# Nanobody mutations against a Dermacoccaceae cyclic nucleotide-binding domain-containing protein

Target sequence: MSSAQLKQILAGIDLFTGLSPAAIAQIAESGSNFRSGPGSNVITEGSKDSGLRVVLQGSANVVVGGEDRGQIGVGDYVGELSMIDGAPRSATITAGPEGVETFALSPMAFMPLVRNDGDIAAALLKTLVARLRKVEAAQK

Starting nanobody (VHH): QLQLVESGGGLVQAGGSMRLSCAASRNPVFVFNGWHRQAPGKQRELVAKITYDGISDADSVKGRFTISRDNTKNTVYLQMNSLKVEDTAVYYCAAIVSNSYTLYWGQGTQVTVSS

Predicted complex (target, then binder):
Amino acid sequence: MSSAQLKQILAGIDLFTGLSPAAIAQIAESGSNFRSGPGSNVITEGSKDSGLRVVLQGSANVVVGGEDRGQIGVGDYVGELSMIDGAPRSATITAGPEGVETFALSPMAFMPLVRNDGDIAAALLKTLVARLRKVEAAQK
Amino acid sequence: QLQLVESGGGLVQAGGSMRLSCAASRNPVFVFNGWHRQAPGKQRELVAKITYDGISDADSVKGRFTISRDNTKNTVYLQMNSLKVEDTAVYYCAAIVSNSYTLYWGQGTQVTVSS
């Protein structure tokens, strides 16, 4: 996966809306890429290895509370809120039939970027407010 | 893109029961599933929802309607019991998916409760 391709995928993540290209580059440099063979475990529900996981290549299957939630592919992600608050994993992720490559970003790697850059913090706040307003509108 | 299609509506006598279905074209992780209704001349109102806080129904239908989700069929249901004439409306399902926070609506299904 090229650096440019990784940054393109990260820029498409809803939570990162409004971040500058420089902020996206810092995020890309702060995480790590992992490859998982077919059917192997990537994330276990309830574990404390919190943080963002973004599918870069291949696919993964999602199980929540024992219920199959289908497949996620390139550009899909899990754990974006736990990257901020460190909450335990809420889903089990297993690699699809051709394996999966993921980008991982931990709370320990991400939160210093937020604390040290007010523009990153402000963009995140705006996105979180927008999410809250969408859920509120759906409940009117 | 996610598509939502409602079914199961029609004519029912007061006091009767009916189950509406909302089939989704994909099975993503949802942060919101809901049923709304709009009676003639009235504003659309929420009648039941599933969120991270759990399942609830609106005061206007309290205890009579139950929302549920079957992930193996990519379908959300609305079980409606003890139906009243004032429940006559077009019923819409709605959903918000977790990774985009996009709100999707179905096209609606007519429920008519006769006395």

The site on this cyclic nucleotide-binding domain-containing protein had a helical part and a strand part. On the target helix, Arg131, Lys134, Val135, Ala138 and Gln139 met binder Phe32, His36, Leu46, Lys49, Ile96, Tyr101 and Leu103. On the target strands, Val62 and Arg69 met binder Val29, while Asp76 and Tyr77 met binder Asn99.

All structures and binding outcomes here were computed rather than measured. Each round was compared with its parent, the best design up to that point. Numbering is sequential along each chain and follows no antibody scheme.

## Round 1: F32L and Y101S

The F32L/Y101S variant was predicted to bind far worse than the starting design. Binder Phe32 in CDR1 had rested against target Ala138 and Gln139. Binder Tyr101 in CDR3 had covered target Arg131 and Val135, with a backbone hydrogen bond to Lys134. With both rings removed, the nanobody could not be placed reliably, and this round could not divide the blame.

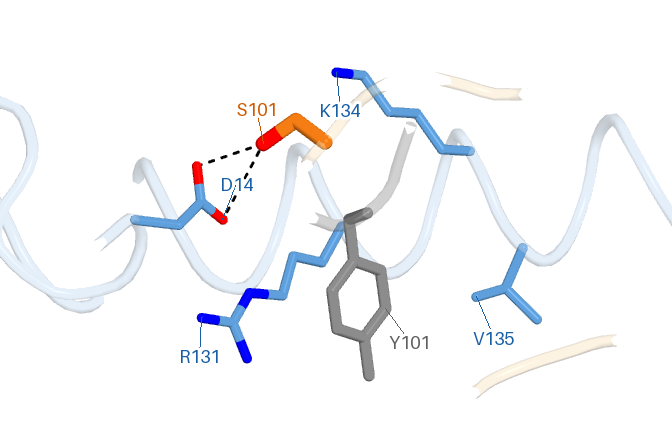
Y101S near target Arg131, Lys134 and Val135, with the old side chain in gray, the new one in orange and target residues in blue. Dashes in these pictures mark polar contacts in a single prediction; some don't hold up in repeat predictions, and the text doesn't count them.

## Round 2: Y101D

The Y101D variant bound far worse in the prediction. Aspartate might seem a natural partner for target Arg131 and Lys134, but no dependable complex emerged. The tyrosine ring probably supplied broad contact with target Arg131 and Val135 that a short carboxylate could not replace.

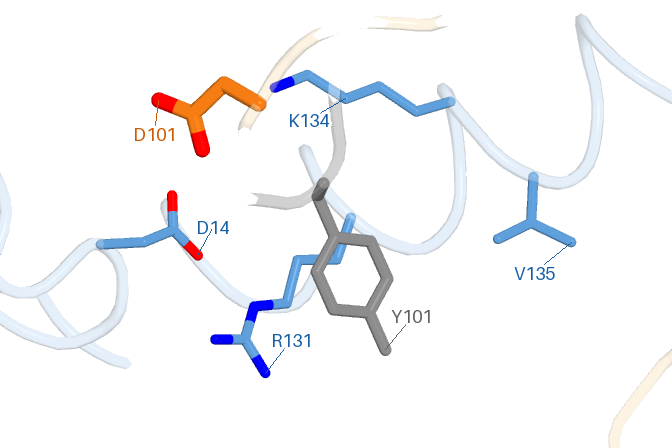
Y101D laid onto the parent's pose, beside target Arg131, Lys134 and Val135.

## Round 3: N27D and L103T

In the presence of N27D and L103T, predicted binding appeared greatly diminished. Binder Asn27 in CDR1 had only grazed target Asp68, Arg69 and Gly70, while binder Leu103 in CDR3 had leaned on target Ala138. The variant's placement was uncertain. Repulsion from target Asp68 and lost nonpolar contact were both plausible causes.

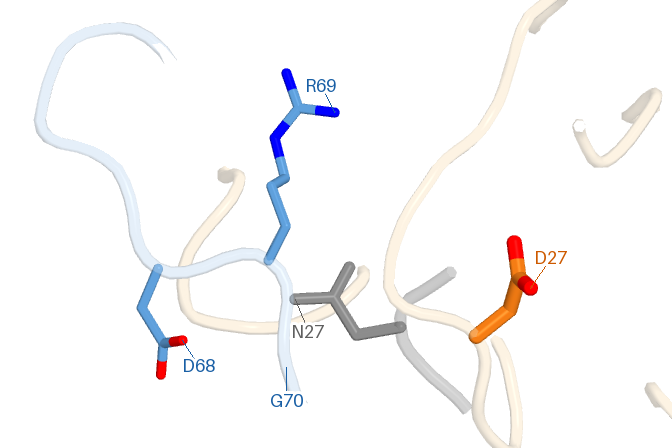
N27D laid onto the parent's pose, beside target Asp68, Arg69 and Gly70.

## Round 4: V29D

For V29D, the prediction came down to this: it bound about the same as the parent. Binder Val29 in CDR1 had sat against target Val62 and Arg69, and aspartate exchanged that packing for a salt bridge to the arginine. Elsewhere, binder Asn99 lost its hydrogen bond to target Asp76. The gain and losses may have cancelled, and valine was kept.

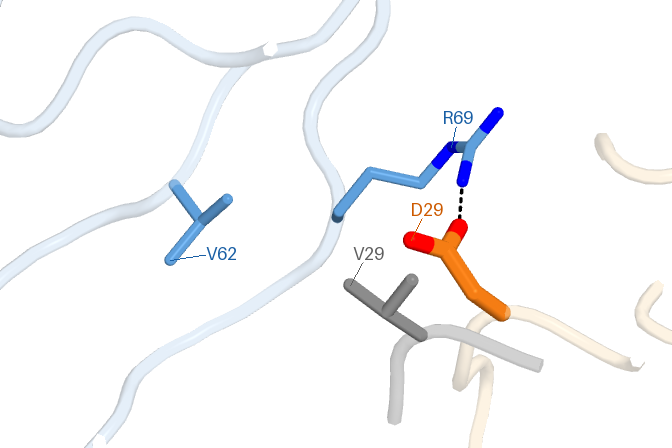
V29D with target Val62 and Arg69.

## Round 5: F32P

The F32P variant was predicted to bind far worse. It lacked the ring that had met target Ala138 and Gln139, and its binding geometry was unresolved. Proline also restricts the backbone and removes an amide hydrogen, so it may have distorted CDR1.

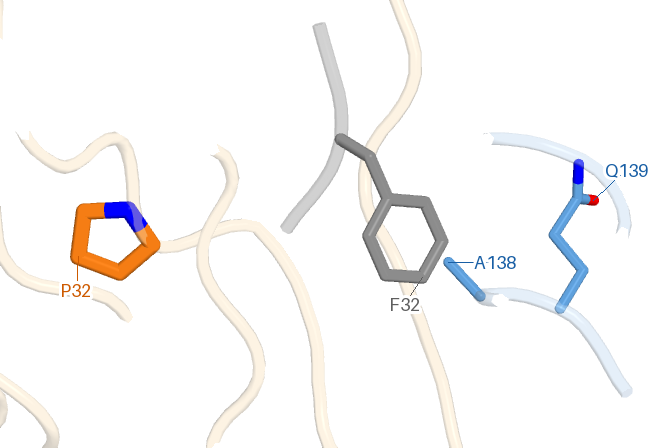
F32P laid onto the parent's pose, beside target Ala138 and Gln139.

## Round 6: F32M

With F32M, modelled binding appeared sharply reduced. Methionine kept a hydrophobic side chain without proline's backbone restriction, yet gave no trustworthy complex. This suggested that the position facing target Ala138 and Gln139 needed phenylalanine's flat, rigid shape as well as its nonpolar character.

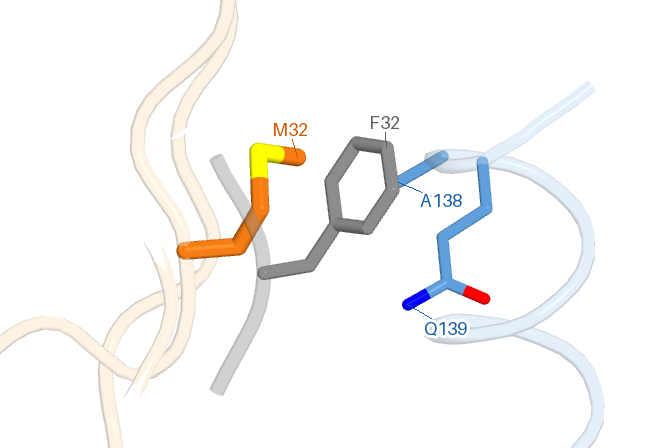
F32M with target Ala138 and Gln139.

## Round 7: K49I

The verdict on K49I was far worse predicted binding. Binder Lys49 in CDR2 had lain against target Gln139 and hydrogen-bonded to it, whereas the variant could not be positioned with confidence. Isoleucine is shorter, branched and has no side-chain donor, so it probably could not serve that polar partner.

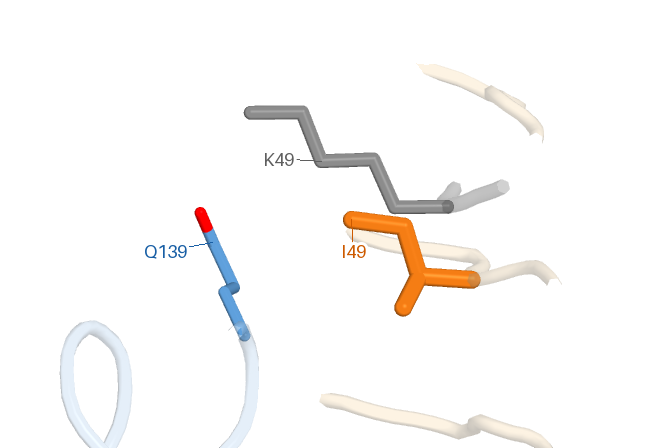
K49I with target Gln139.

## Round 8: P28Q and I96W

The P28Q/I96W variant was computed to bind far worse. Binder Pro28 in CDR1 had only brushed target Arg69, while binder Ile96 in CDR3 had nestled among target Lys134, Val135 and Ala138. No reliable arrangement remained. Tryptophan may have crowded the helix, or losing proline may have loosened CDR1, but neither mutation was tried alone.

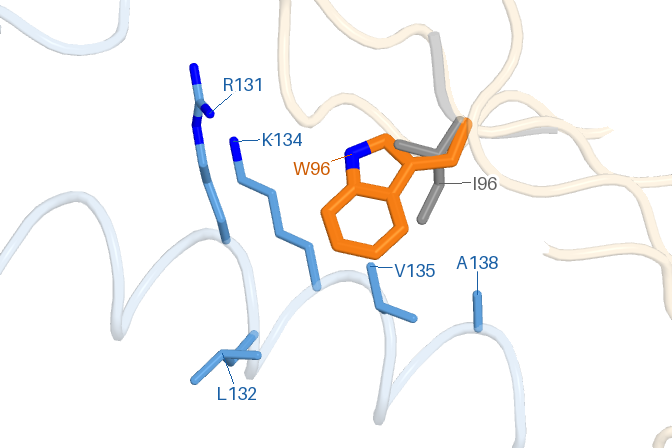
I96W laid onto the parent's pose, near target Arg131, Lys134, Val135 and Ala138.

## Round 9: N27I

In the presence of N27I, predicted binding appeared much weaker. The light contact of binder Asn27 with target Asp68, Arg69 and Gly70 did not explain so large a loss, and the variant offered no dependable structure to inspect. Asparagine may have supported a loop shape that branched isoleucine disfavored.

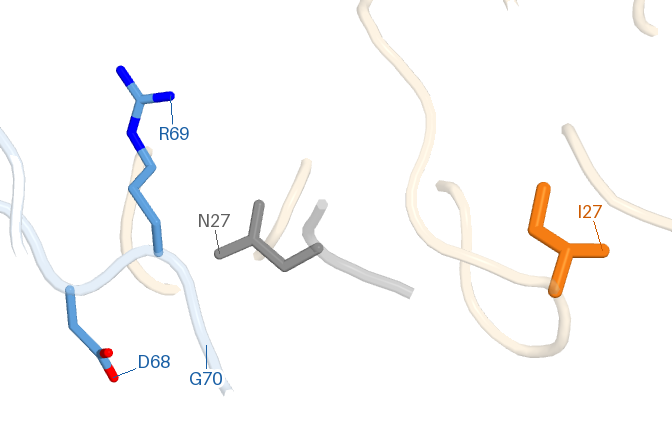
N27I laid onto the parent's pose, beside target Asp68, Arg69 and Gly70.

## Round 10: Y101S

For Y101S alone, the result was far worse predicted binding. Serine kept a hydroxyl but lacked the ring that had reached target Arg131 and Val135, and the complex was again uncertain. This mutation was therefore enough for a loss like that of round 1, leaving the effect of F32L unknown.

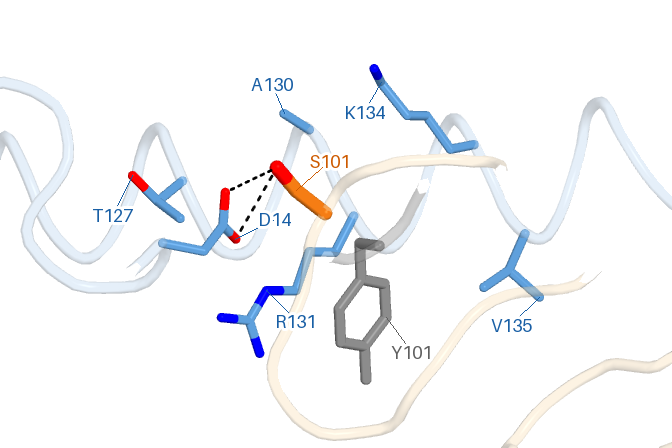
Y101S near target Asp14, Arg131, Lys134 and Val135.

## Round 11: T51L and D57Y

The T51L/D57Y variant was predicted to bind better. Neither CDR2 position had made lasting contact with the target. Binder Leu51 now reached target Val135, a good nonpolar match, while binder Tyr57 still had no consistent partner. The leucine contact offered a plausible explanation, though the mutations were not separated. Both were carried into the new parent.

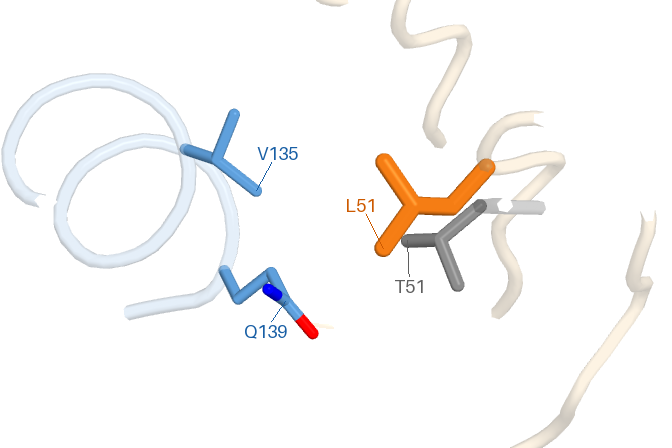
T51L with target Val135 and Gln139.

## Round 12: G54E and N99Y

With G54E and N99Y, modelled binding appeared enhanced. Binder Asn99 in CDR3 had touched and hydrogen-bonded to target Asp76. Tyrosine gave up that bond but spread across target Ile72, Asp76 and Tyr77, keeping the backbone hydrogen bond to Tyr77.

Binder Glu54 in CDR2, like the glycine before it, made no persistent contact, but neighboring Asp53 gained a salt bridge to target Arg69. Either the wider packing or the new charge pair could have helped. Both mutations joined the parent.

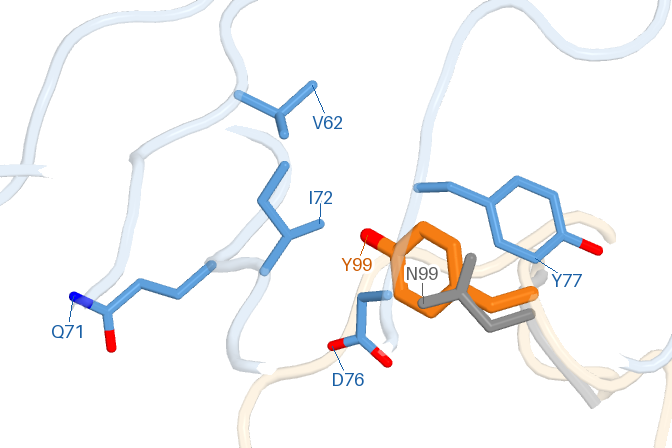
N99Y near target Gln71, Ile72, Asp76 and Tyr77.

## Round 13: Y99L

The prediction for Y99L was that it bound worse. Binder Leu99 kept the contact with target Asp76 and the backbone hydrogen bond to Tyr77, but no longer lay against Ile72 or Tyr77. Leucine seemed too small to span this strand surface, and tyrosine stayed.

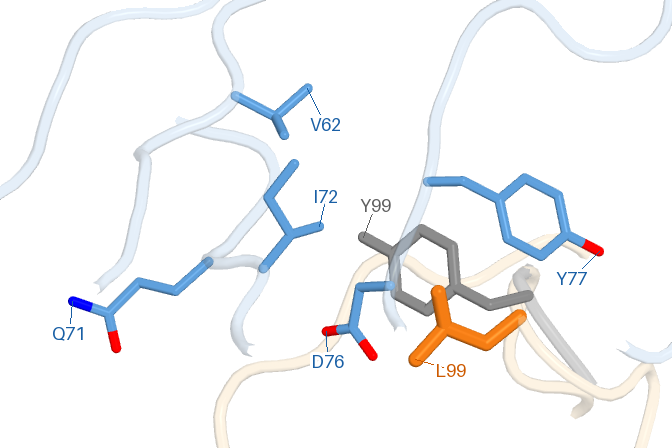
Y99L near target Val62, Ile72, Asp76 and Tyr77.

## Round 14: S100E

The S100E variant was computed to bind better. At this CDR3 position, serine and glutamate alike only skimmed target Asp14, and binder Tyr99 lost its backbone hydrogen bond to target Tyr77. These changes did not explain the gain. S100E was carried forward, and in the new parent Tyr99 hydrogen-bonded to the backbone of target Gln71.

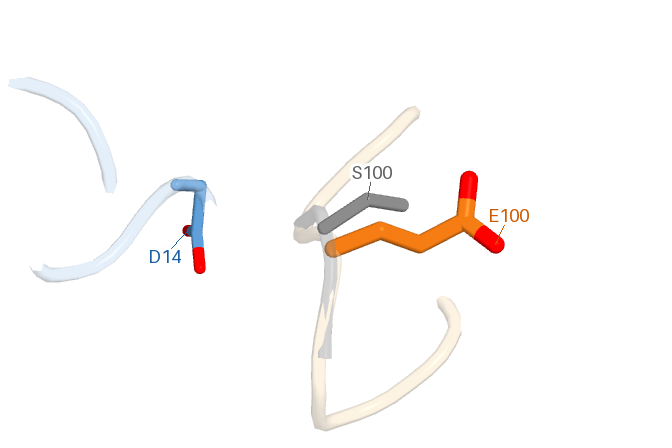
S100E with target Asp14.

## Round 15: Y99L on the S100E parent

When Y99L was made in this parent, predicted binding appeared greatly diminished. Leucine touched target Asp76 and Tyr77 and made a backbone hydrogen bond to the latter, but lost tyrosine's contact with Ile72 and its bond to Gln71. In CDR1, binder Asn27 lost a backbone-to-backbone hydrogen bond with target Gln71, and binder Val29 left target Gly70. This wider disruption may explain why the penalty exceeded that of round 13.

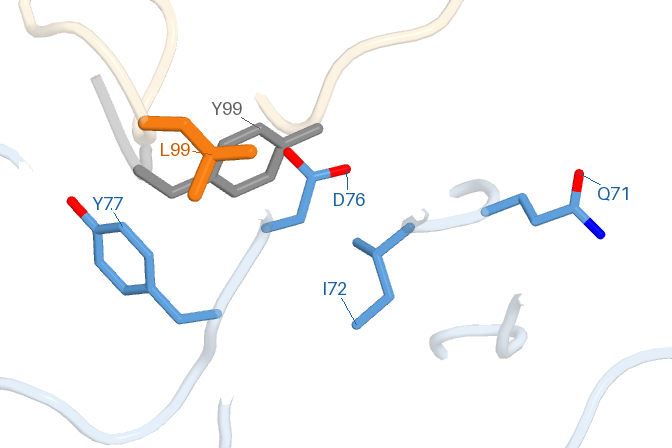
Y99L with target Gln71, Ile72, Asp76 and Tyr77.

## Round 16: P28Y and L103F

For P28Y with L103F, the outcome was far worse modelled binding. Binder Tyr28 stayed at the fringe of target Arg69 and Gly70, without proline's faint contact with Gln71. Binder Leu103 had covered target Ala137 and Ala138, whereas phenylalanine met only Ala138. Binder Asn27 gained contact with target Gly70, evidently without compensating. Either ring may have fitted poorly, though these modest changes did not fully explain the loss.

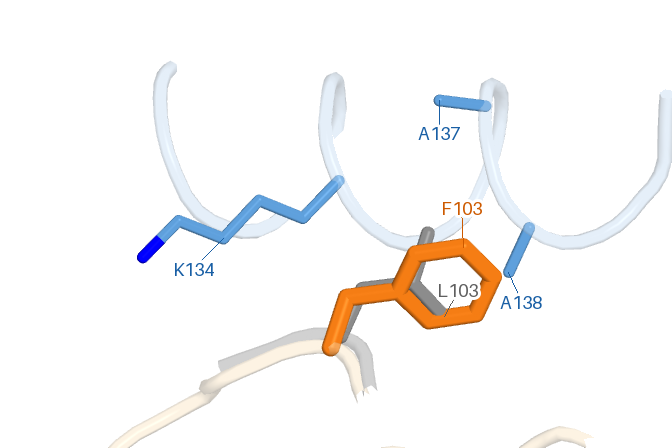
L103F with target Lys134, Ala137 and Ala138.

## Round 17: F32W and Y99H

The F32W/Y99H variant was predicted to bind worse. Binder Trp32 kept phenylalanine's contact with target Ala138 and added packing and a hydrogen bond with Gln139. Binder His99 still met target Asp76 and Tyr77, but lost Ile72 and bonded to the backbone of Tyr77 instead of Gln71. Binder Leu103 also slipped off target Ala137. The smaller ring at binder position 99 may have outweighed any gain from tryptophan, but their separate effects remained unknown.

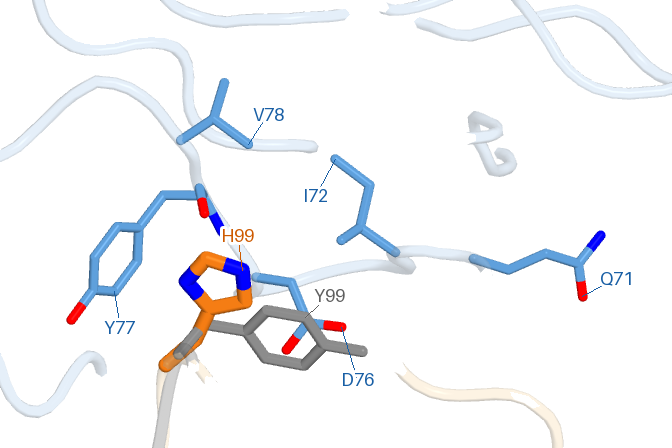
Y99H near target Gln71, Ile72, Asp76 and Tyr77.

## T51L, G54E, D57Y, N99Y and S100E together

The best design overall was the round 14 variant, carrying T51L, G54E, D57Y, N99Y and S100E. It was predicted to bind far better than the start, with a confidently modelled interface.

Final nanobody: QLQLVESGGGLVQAGGSMRLSCAASRNPVFVFNGWHRQAPGKQRELVAKILYDEISYADSVKGRFTISRDNTKNTVYLQMNSLKVEDTAVYYCAAIVSYEYTLYWGQGTQVTVSS

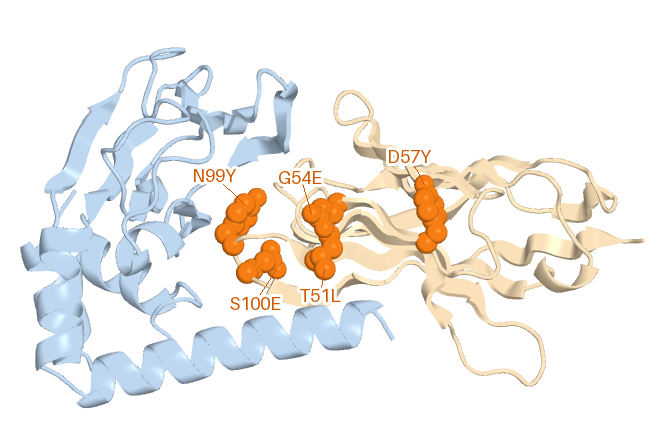
The whole final complex, with the target in pale blue, the binder in pale orange and side chains that differ from the start as orange spheres.

## What this target wants from a binder

Along the target helix, the predictions favored closely fitted, largely nonpolar side chains: binder Tyr101 on target Arg131, Leu51 on target Val135, Phe32 on target Ala138, Ile96 among target Lys134, Val135 and Ala138, and Leu103 across target Ala137 and Ala138. Polar support came from binder Lys49, bonded to target Gln139, and binder His36, bonded to the nearby target backbone.

On the strands, they favored tyrosine at binder position 99, long enough to span target Ile72, Asp76 and Tyr77 and bond to the Gln71 backbone. Binder Asn27 also paired with that backbone, and binder Asp53 supplied a negative charge for target Arg69. Binder position 29 accepted valine or aspartate in the starting design, and Glu100 was preferred to serine for no evident reason.

The predictions argued against small polar residues at binder position 101, proline or methionine at 32, isoleucine at 27 or 49, and leucine at 99. Replacing binder Pro28, Ile96 or Leu103 also went with far weaker predicted binding, but only in paired mutations, so those cautions are less certain.